User: The target is small ribosomal subunit protein bS6 from Pseudomonadota.

Target sequence: MRHYEIVFLVHPDQSEQVPAMIERYRSSIEGADGKIHRLEDWGRRQLAYQINKVHKAHYVLMNIECGQETLDEIENAFRFNDAVIRHLTIRRDEAVTEPSPLAKSKEEREERSERRPPASSESESQESADEDEAESDDAEG

Starting minibinder: QSLAESLEDLREMIMILAYLTKAFIESAEKGLFESREDEIKAGNFVIEPAEDVIEYAKQIIKAMQ

The two are predicted to dock like this:
Amino acid sequence: MRHYEIVFLVHPDQSEQVPAMIERYRSSIEGADGKIHRLEDWGRRQLAYQINKVHKAHYVLMNIECGQETLDEIENAFRFNDAVIRHLTIRRDEAVTEPSPLAKSKEEREERSERRPPASSESESQESADEDEAESDDAEG
Amino acid sequence: QSLAESLEDLREMIMILAYLTKAFIESAEKGLFESREDEIKAGNFVIEPAEDVIEYAKQIIKAMQ
Repeated sequence: MRHYEIVFLVHPDQSEQVPAMIERYRSSIEGADGKIHRLEDWGRRQLAYQINKVHKAHYVLMNIECGQETLDEIENAFRFNDAVIRHLTIRRDEAVTEPSPLAKSKEEREERSERRPPASSESESQESADEDEAESDDAEG
Repeated sequence: QSLAESLEDLREMIMILAYLTKAFIESAEKGLFESREDEIKAGNFVIEPAEDVIEYAKQIIKAMQ
């Protein structure tokens, strides 16, 4: 078995298929005694040609350990799935298990939103008010 | 979309490019590509996001003017 790093891009109109695609690939990999060492759903991300062509893509990163037959099956699935716009497969020499920098970007974005110019944002008021309101989601009902 | 949201998108595009470039270089340096054709395909995959980053940054700068 060999280690691979795979990034695949899914058309944004087909983002809802991504969980099912992941589970299909997981079944193929684990069903052949392979392993998934890292799986990150990066979500929809902006592409540069948003004005002219494709504006976003749904990115998925996975690091797998599998045989060639399983890899061929997965790559074949990419080629025949019109929802998959692009994919990259890179061989690695070891398992990669550490989260990528992209795995943290959602939390960092939320933290940056809470930081404002000093004149408009009091740190303590954000901390106390927003957390209490988030825990009372049933207050919306 | 606000300017702050566009700059955050650019930052994330740069993070993706940096990650993919690093992965490509590490594999290439260790001789893990089975053929030159596979290596070229991977390099081209990384180059396309780099072109996207540059173009998106130009659009942001143009919008500031």

All structures and binding effects discussed here are predictions, not measurements.

What does Ser27Asp do in the binder's first helix?

Reply: It scores far below the starting design, which remains the parent. Aspartate keeps serine's hydrogen bond to the backbone of target Arg91 and adds contact with Ile90, so the local contacts don't explain the drop. Farther away, binder Met13 loses target Ala48, and binder Asp52 loses target Tyr49.

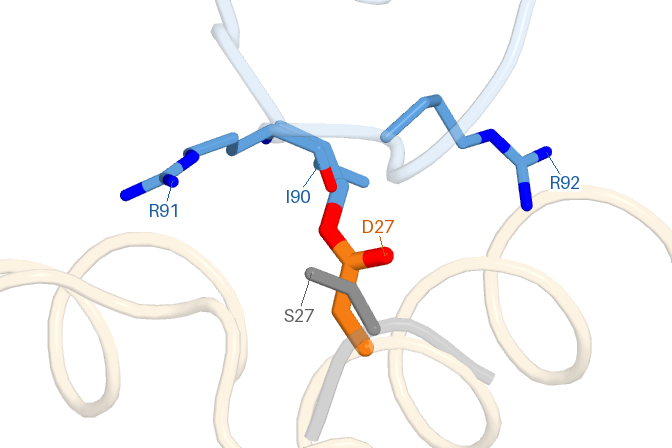
Ser27Asp is shown with the old side chain in gray, the new one in orange, and target Ile90, Arg91 and Arg92 in blue. These views use one predicted model apiece and draw its polar contacts as dashes; only those that persist from model to model count as bonds in the text.

User: What about Glu34Asp, in the binder's loop?

Reply: This design scores above the parent and replaces it. The shorter acid keeps the salt bridge to target Arg2 but gives up the one to Arg91, while binder Tyr19 gains contact with target Trp42. Why that trade helps is unclear.

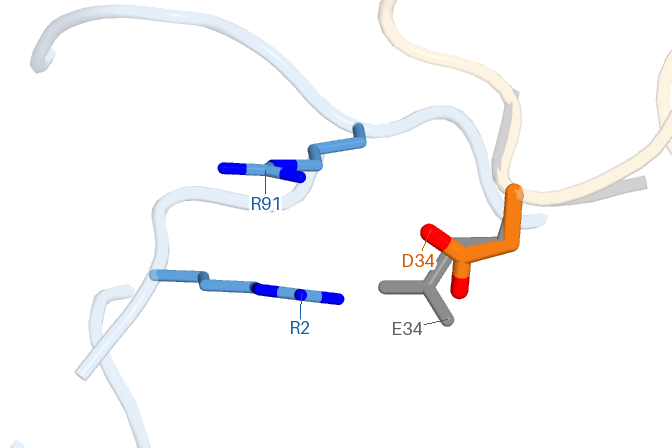
Glu34Asp is shown with target Arg2 and Arg91.

User: With Asp34 in place, how does Tyr19Gln + Ala23Arg + Phe45Arg fare?

Reply: It is predicted to weaken binding greatly. In the binder's first helix, Tyr19 hydrogen-bonds to target Glu5 and Arg38 and lies against Trp42, Leu61, Ser100 and Pro101; glutamine keeps only Glu5 and Trp42. Binder Arg23 pairs with target Glu5 but approaches the positive Arg38 and Arg92. In the binder's second helix, replacing Phe45 loses target Arg86 and His87. Lost aromatic packing and charge repulsion may both contribute.

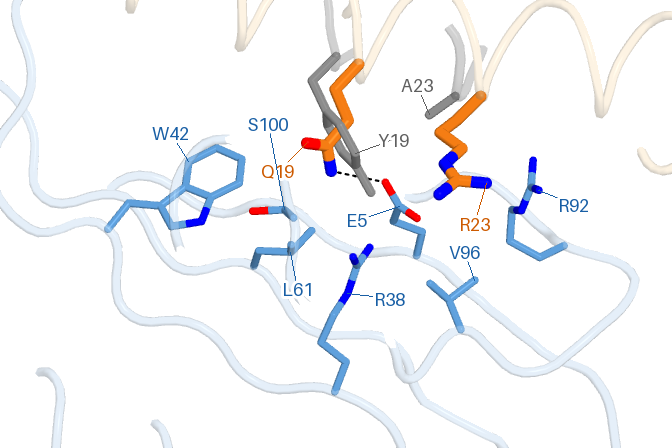
Tyr19Gln and Ala23Arg are shown with target Glu5, Arg38, Trp42, Leu61 and Arg92.

User: And Leu20Val, in the first helix?

Reply: It scores far below the parent. A glancing contact with target Val7 gives way to one with Leu88, and binder Glu12 and Met13 lose packing against target Arg45 and Ala48, respectively. Valine is shorter and branches close to the backbone, which may unsettle the helix.

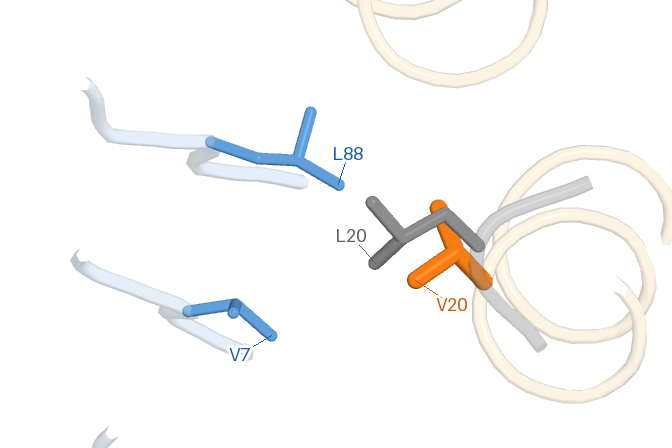
Leu20Val appears beside target Val7 and Leu88.

User: What happens with Ile16Met + Ala23Asp + Asp34Gln?

Reply: Binding is predicted to weaken sharply. Methionine retains isoleucine's contacts with target Trp42, Tyr59 and Leu102 but loses Arg45. Binder Asp23 pairs with target Arg92 yet sits beside the negative Glu5, which loses its hydrogen bond to binder Tyr19. Neutral Gln34 forfeits the salt bridge to target Arg2. Any of these could matter.

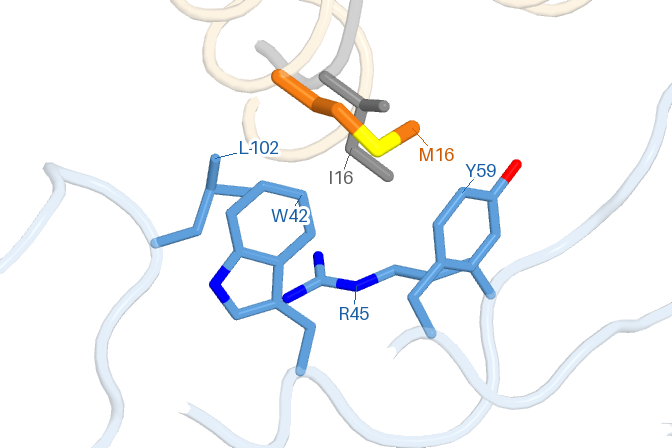
Ile16Met is shown among target Trp42, Arg45, Tyr59 and Leu102.

User: How does Met15Leu + Leu20Phe + Lys30Tyr compare?

Reply: It scores far below the parent. Phe20 reaches target Val7, Trp42 and Leu61, but binder Ile16 loses target Trp42 and Arg45, perhaps crowded out by the ring. Leu15 also drops contact with target Pro101, and Tyr30 cannot form lysine's salt bridge to target Asp93.

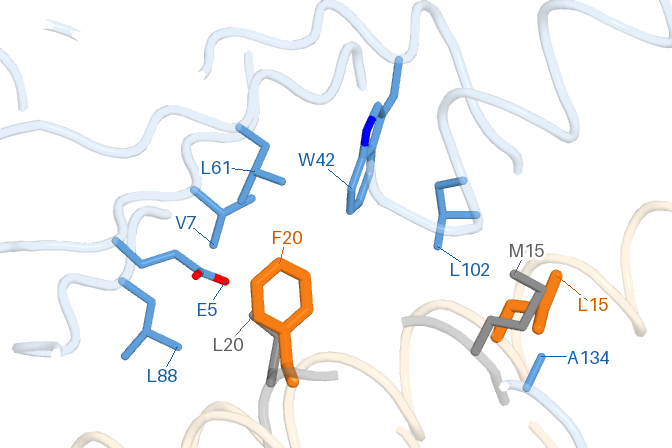
Met15Leu and Leu20Phe appear with target Val7, Trp42, Leu61 and Leu102.

User: What about Met13Arg + Val46Trp + Asp52Gln?

Reply: Together they are predicted to weaken binding greatly. Arg13 trades contact with target Ala48 for a hydrogen bond to the backbone of target Gln46. In the second helix, binder Trp46 presses more fully against target Leu88, and Gln52 keeps aspartate's partners. Binder Tyr19 loses its hold on target Glu5, a possible cost that can't be traced to one substitution.

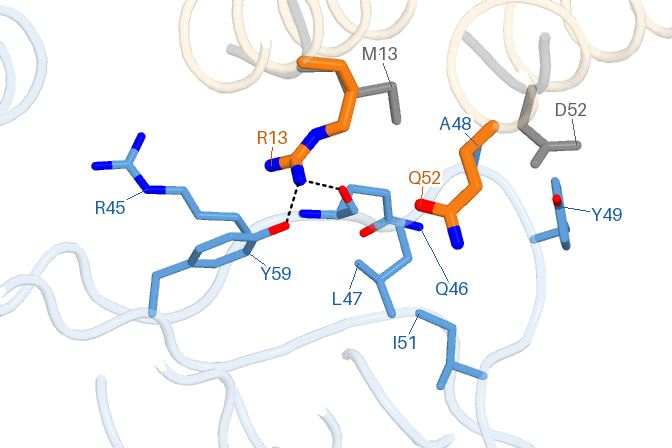
Met13Arg and Asp52Gln are shown near target Gln46, Ala48 and Tyr49.

User: And Ile16Glu + Ala23Leu + Tyr56Thr?

Reply: This design scores far below the parent. Glu16 forms a salt bridge with target Arg45 and a hydrogen bond with Tyr59, but leaves Trp42 and Leu102. Binder Leu23 fills space by target Glu5, Ile90 and Arg92, while binder position 56 stays peripheral. The new polar bonds may not repay the lost hydrophobic packing.

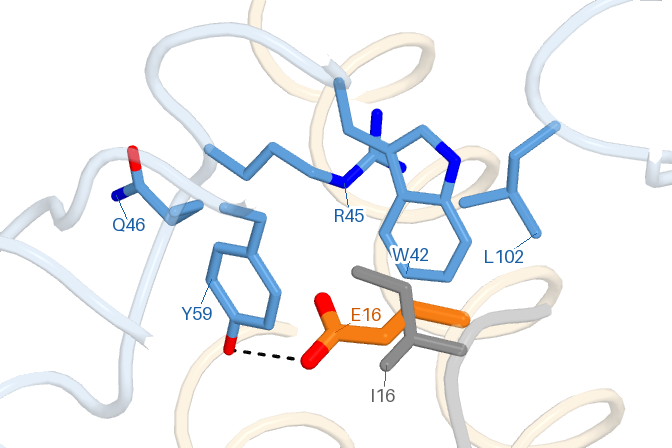
Ile16Glu is drawn with target Trp42, Arg45, Tyr59 and Leu102.

User: What does Ala23Ser do alone?

Reply: It scores level with the parent and is not kept. Alanine only grazes target Glu5 and Arg92, whereas serine hydrogen-bonds to both. Those bonds may merely offset the cost of taking polar groups out of water.

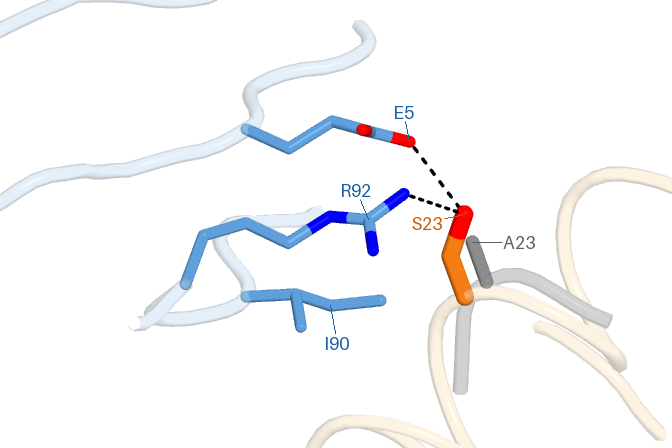
Ala23Ser appears with target Glu5, Ile90 and Arg92.

User: How about Ser27Asn + Leu32Arg + Pro49Phe?

Reply: Predicted binding weakens greatly. Asn27 loses the hydrogen bond to the backbone of target Arg91. In the loop, Arg32 pairs with target Asp93 but gives up Arg92 and brings like charge near Arg91. Binder position 49 switches from target Tyr49 to Tyr59. Their separate effects are unknown.

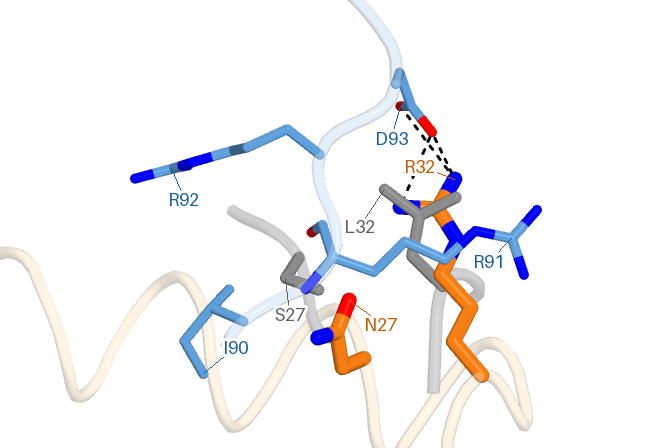
Leu32Arg and Ser27Asn are shown along target Ile90, Arg91, Arg92 and Asp93.

User: What comes of Glu12Gln + Leu20Met + Asp52Pro?

Reply: The combination is predicted to strengthen binding and becomes the parent. Gln12 replaces salt bridges to target Arg45 and Arg109 with hydrogen bonds to Arg45 and Ser105. Met20 just brushes target Leu88. Pro52 rests against target Ala48 and Tyr49, as aspartate does, and binder Glu48 gains contact with that tyrosine. An uncharged ring may suit this patch, though no substitution can be credited alone.

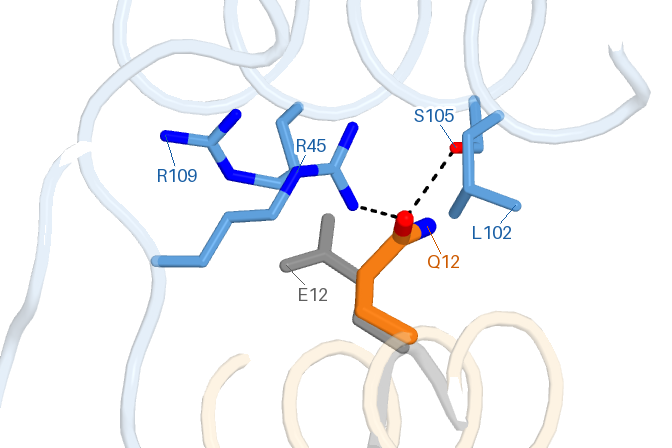
Glu12Gln is shown with target Arg45, Leu102, Ser105 and Arg109.

User: On that parent, what does Leu32Met + Ala42Leu + Phe45Ile do?

Reply: Predicted binding is essentially unchanged, so the parent stays. Met32 keeps leucine's partners, and Leu42 settles against target Leu88 and Ile90. Ile45 retains target Leu88 but loses Arg86 and His87, and binder Asp34 loses its salt bridge. Gains and losses may cancel.

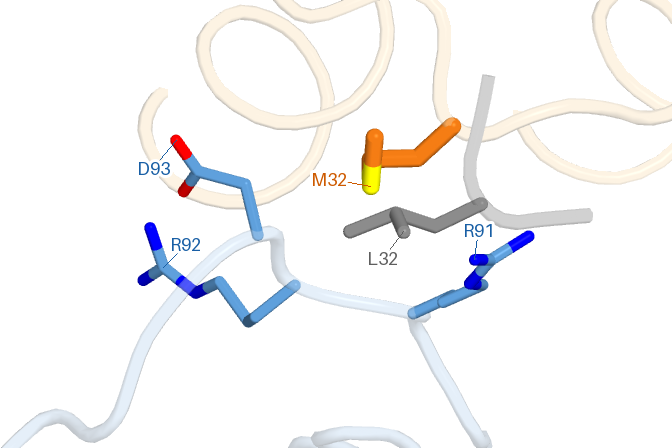
Leu32Met is drawn beside target Arg91, Arg92 and Asp93.

User: And Leu32Ile by itself?

Reply: It scores about the same as the parent and is not carried forward. Isoleucine keeps target Arg92 and Asp93 but loses Arg91. Binder Asp34 gains bonds to target Tyr4 and Arg91, and binder Phe33 meets target Ile90, suggesting that the loop compensates.

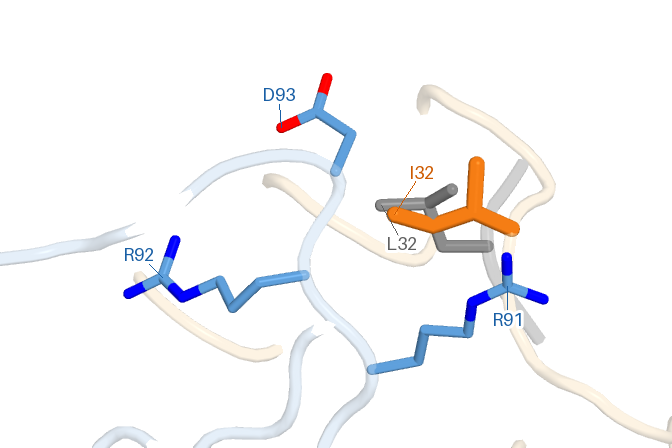
Leu32Ile appears with target Arg91, Arg92 and Asp93.

User: How does Ala23Ser fare on the current parent?

Reply: Again it scores level, and alanine stays. The same hydrogen bonds form to target Glu5 and Arg92, so a small polar side chain appears tolerated without being an advantage.

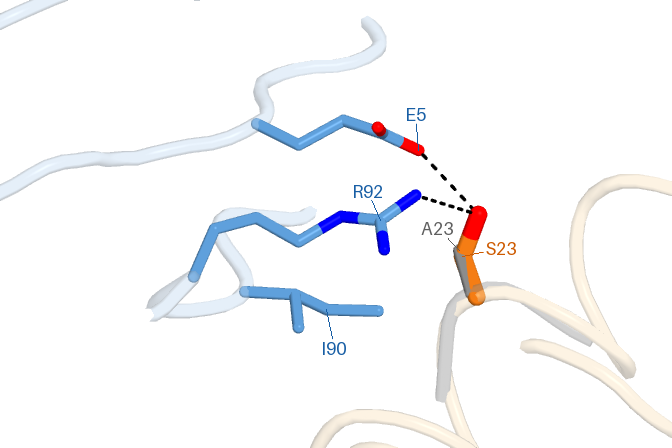
Ala23Ser is shown near target Glu5, Ile90 and Arg92.

User: What is the effect of Met13Ile + Met15Thr + Leu32Phe?

Reply: The design scores far below the parent. In the binder's first helix, Ile13 keeps methionine's contacts with target Gln46 and Ala48, but the shorter Thr15 loses target Pro101 and holds only Leu102. In the loop, Phe32 still lies along target Arg91, Arg92 and Asp93, while binder Asp34 loses its salt bridge to target Arg2. That bridge also disappears in a design that scores level, so its loss is unlikely to be the whole explanation. Reduced packing at position 15, or two side chains that branch close to the helix backbone, may contribute, but neither is tested alone.

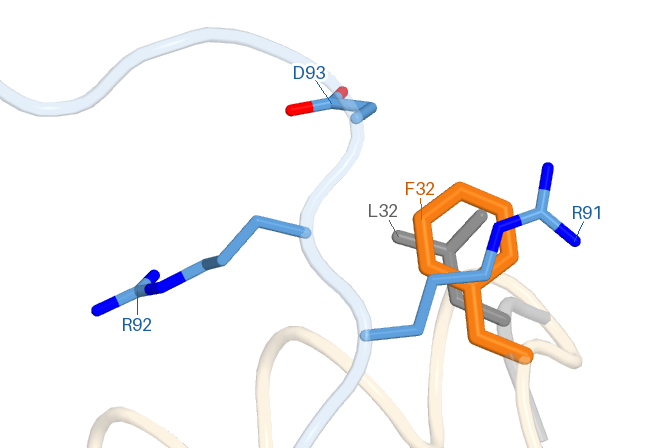
Leu32Phe is drawn with target Arg91, Arg92 and Asp93.

User: What about the reversal Gln12Glu?

Reply: It leaves predicted binding about the same, and glutamine stays. Glutamate restores the salt bridges to target Arg45 and Arg109 in place of glutamine's hydrogen bonds. This suggests that the earlier gain owes more to Leu20Met, Asp52Pro or both.

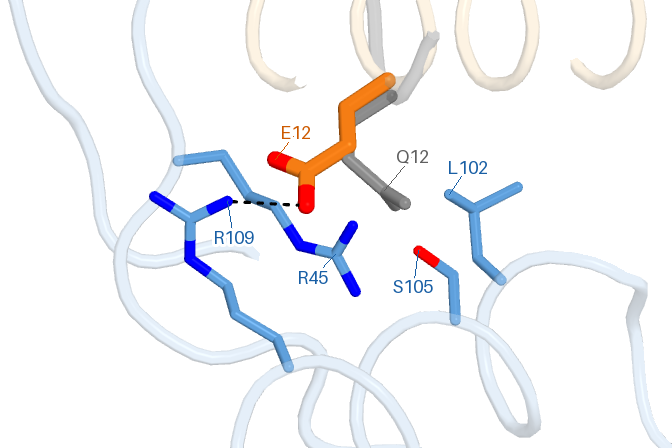
Gln12Glu appears with target Arg45, Leu102, Ser105 and Arg109.

User: Which design is best overall?

Reply: It is the current parent, which carries Glu12Gln + Leu20Met + Glu34Asp + Asp52Pro. It scores above the starting design, and its interface is predicted with confidence.

Final sequence: QSLAESLEDLRQMIMILAYMTKAFIESAEKGLFDSREDEIKAGNFVIEPAEPVIEYAKQIIKAMQ

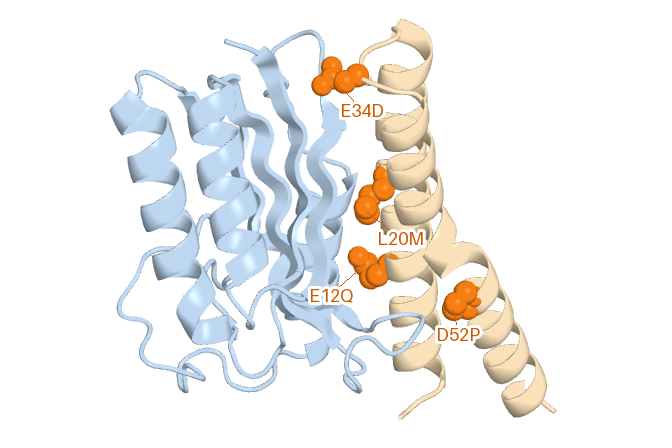
The whole final complex is shown with the target in pale blue, the binder in pale orange, and the side chains that differ from the start as orange spheres.

User: What does this target want from a binder?

Reply: The predictions favor a first helix that offers a hydrophobic face with a tyrosine in it. Binder Ile16 sits against target Trp42, Tyr59 and Leu102, and binder Met15 covers target Pro101 and Leu102. Binder Tyr19 combines broad ring packing with hydrogen bonds to target Glu5 and Arg38. Every design that replaces one of these three scores far lower, though each carries other substitutions too. Binder position 20 appears to suit leucine or methionine, and position 23 a small side chain, either alanine or serine.

Around the binder's loop, the favored arrangement is largely polar. Binder Ser27 hydrogen-bonds to the backbone of target Arg91, and binder Glu26, Lys30 and Asp34 pair with target Arg92, Asp93 and Arg2, respectively. Aspartate scores above glutamate at position 34, while position 32 accepts leucine or isoleucine, and methionine in combination.

In the second helix, the best design sets binder Phe45 against target Arg86, His87 and Leu88, pairs binder Glu48 with target Arg86, and rests binder Pro49 and Pro52 on target Tyr49.

The clearest things to avoid are valine at binder position 20 and aspartate at 27, each predicted to weaken binding greatly by itself. Designs with a charge at 16, 23 or 32, or phenylalanine at 20 or 32, also score far lower, although the cause is not isolated. Extra polar bonds are no guarantee of a gain: neither serine's hydrogen bonds at 23 nor glutamate's salt bridges at 12 are predicted to strengthen binding.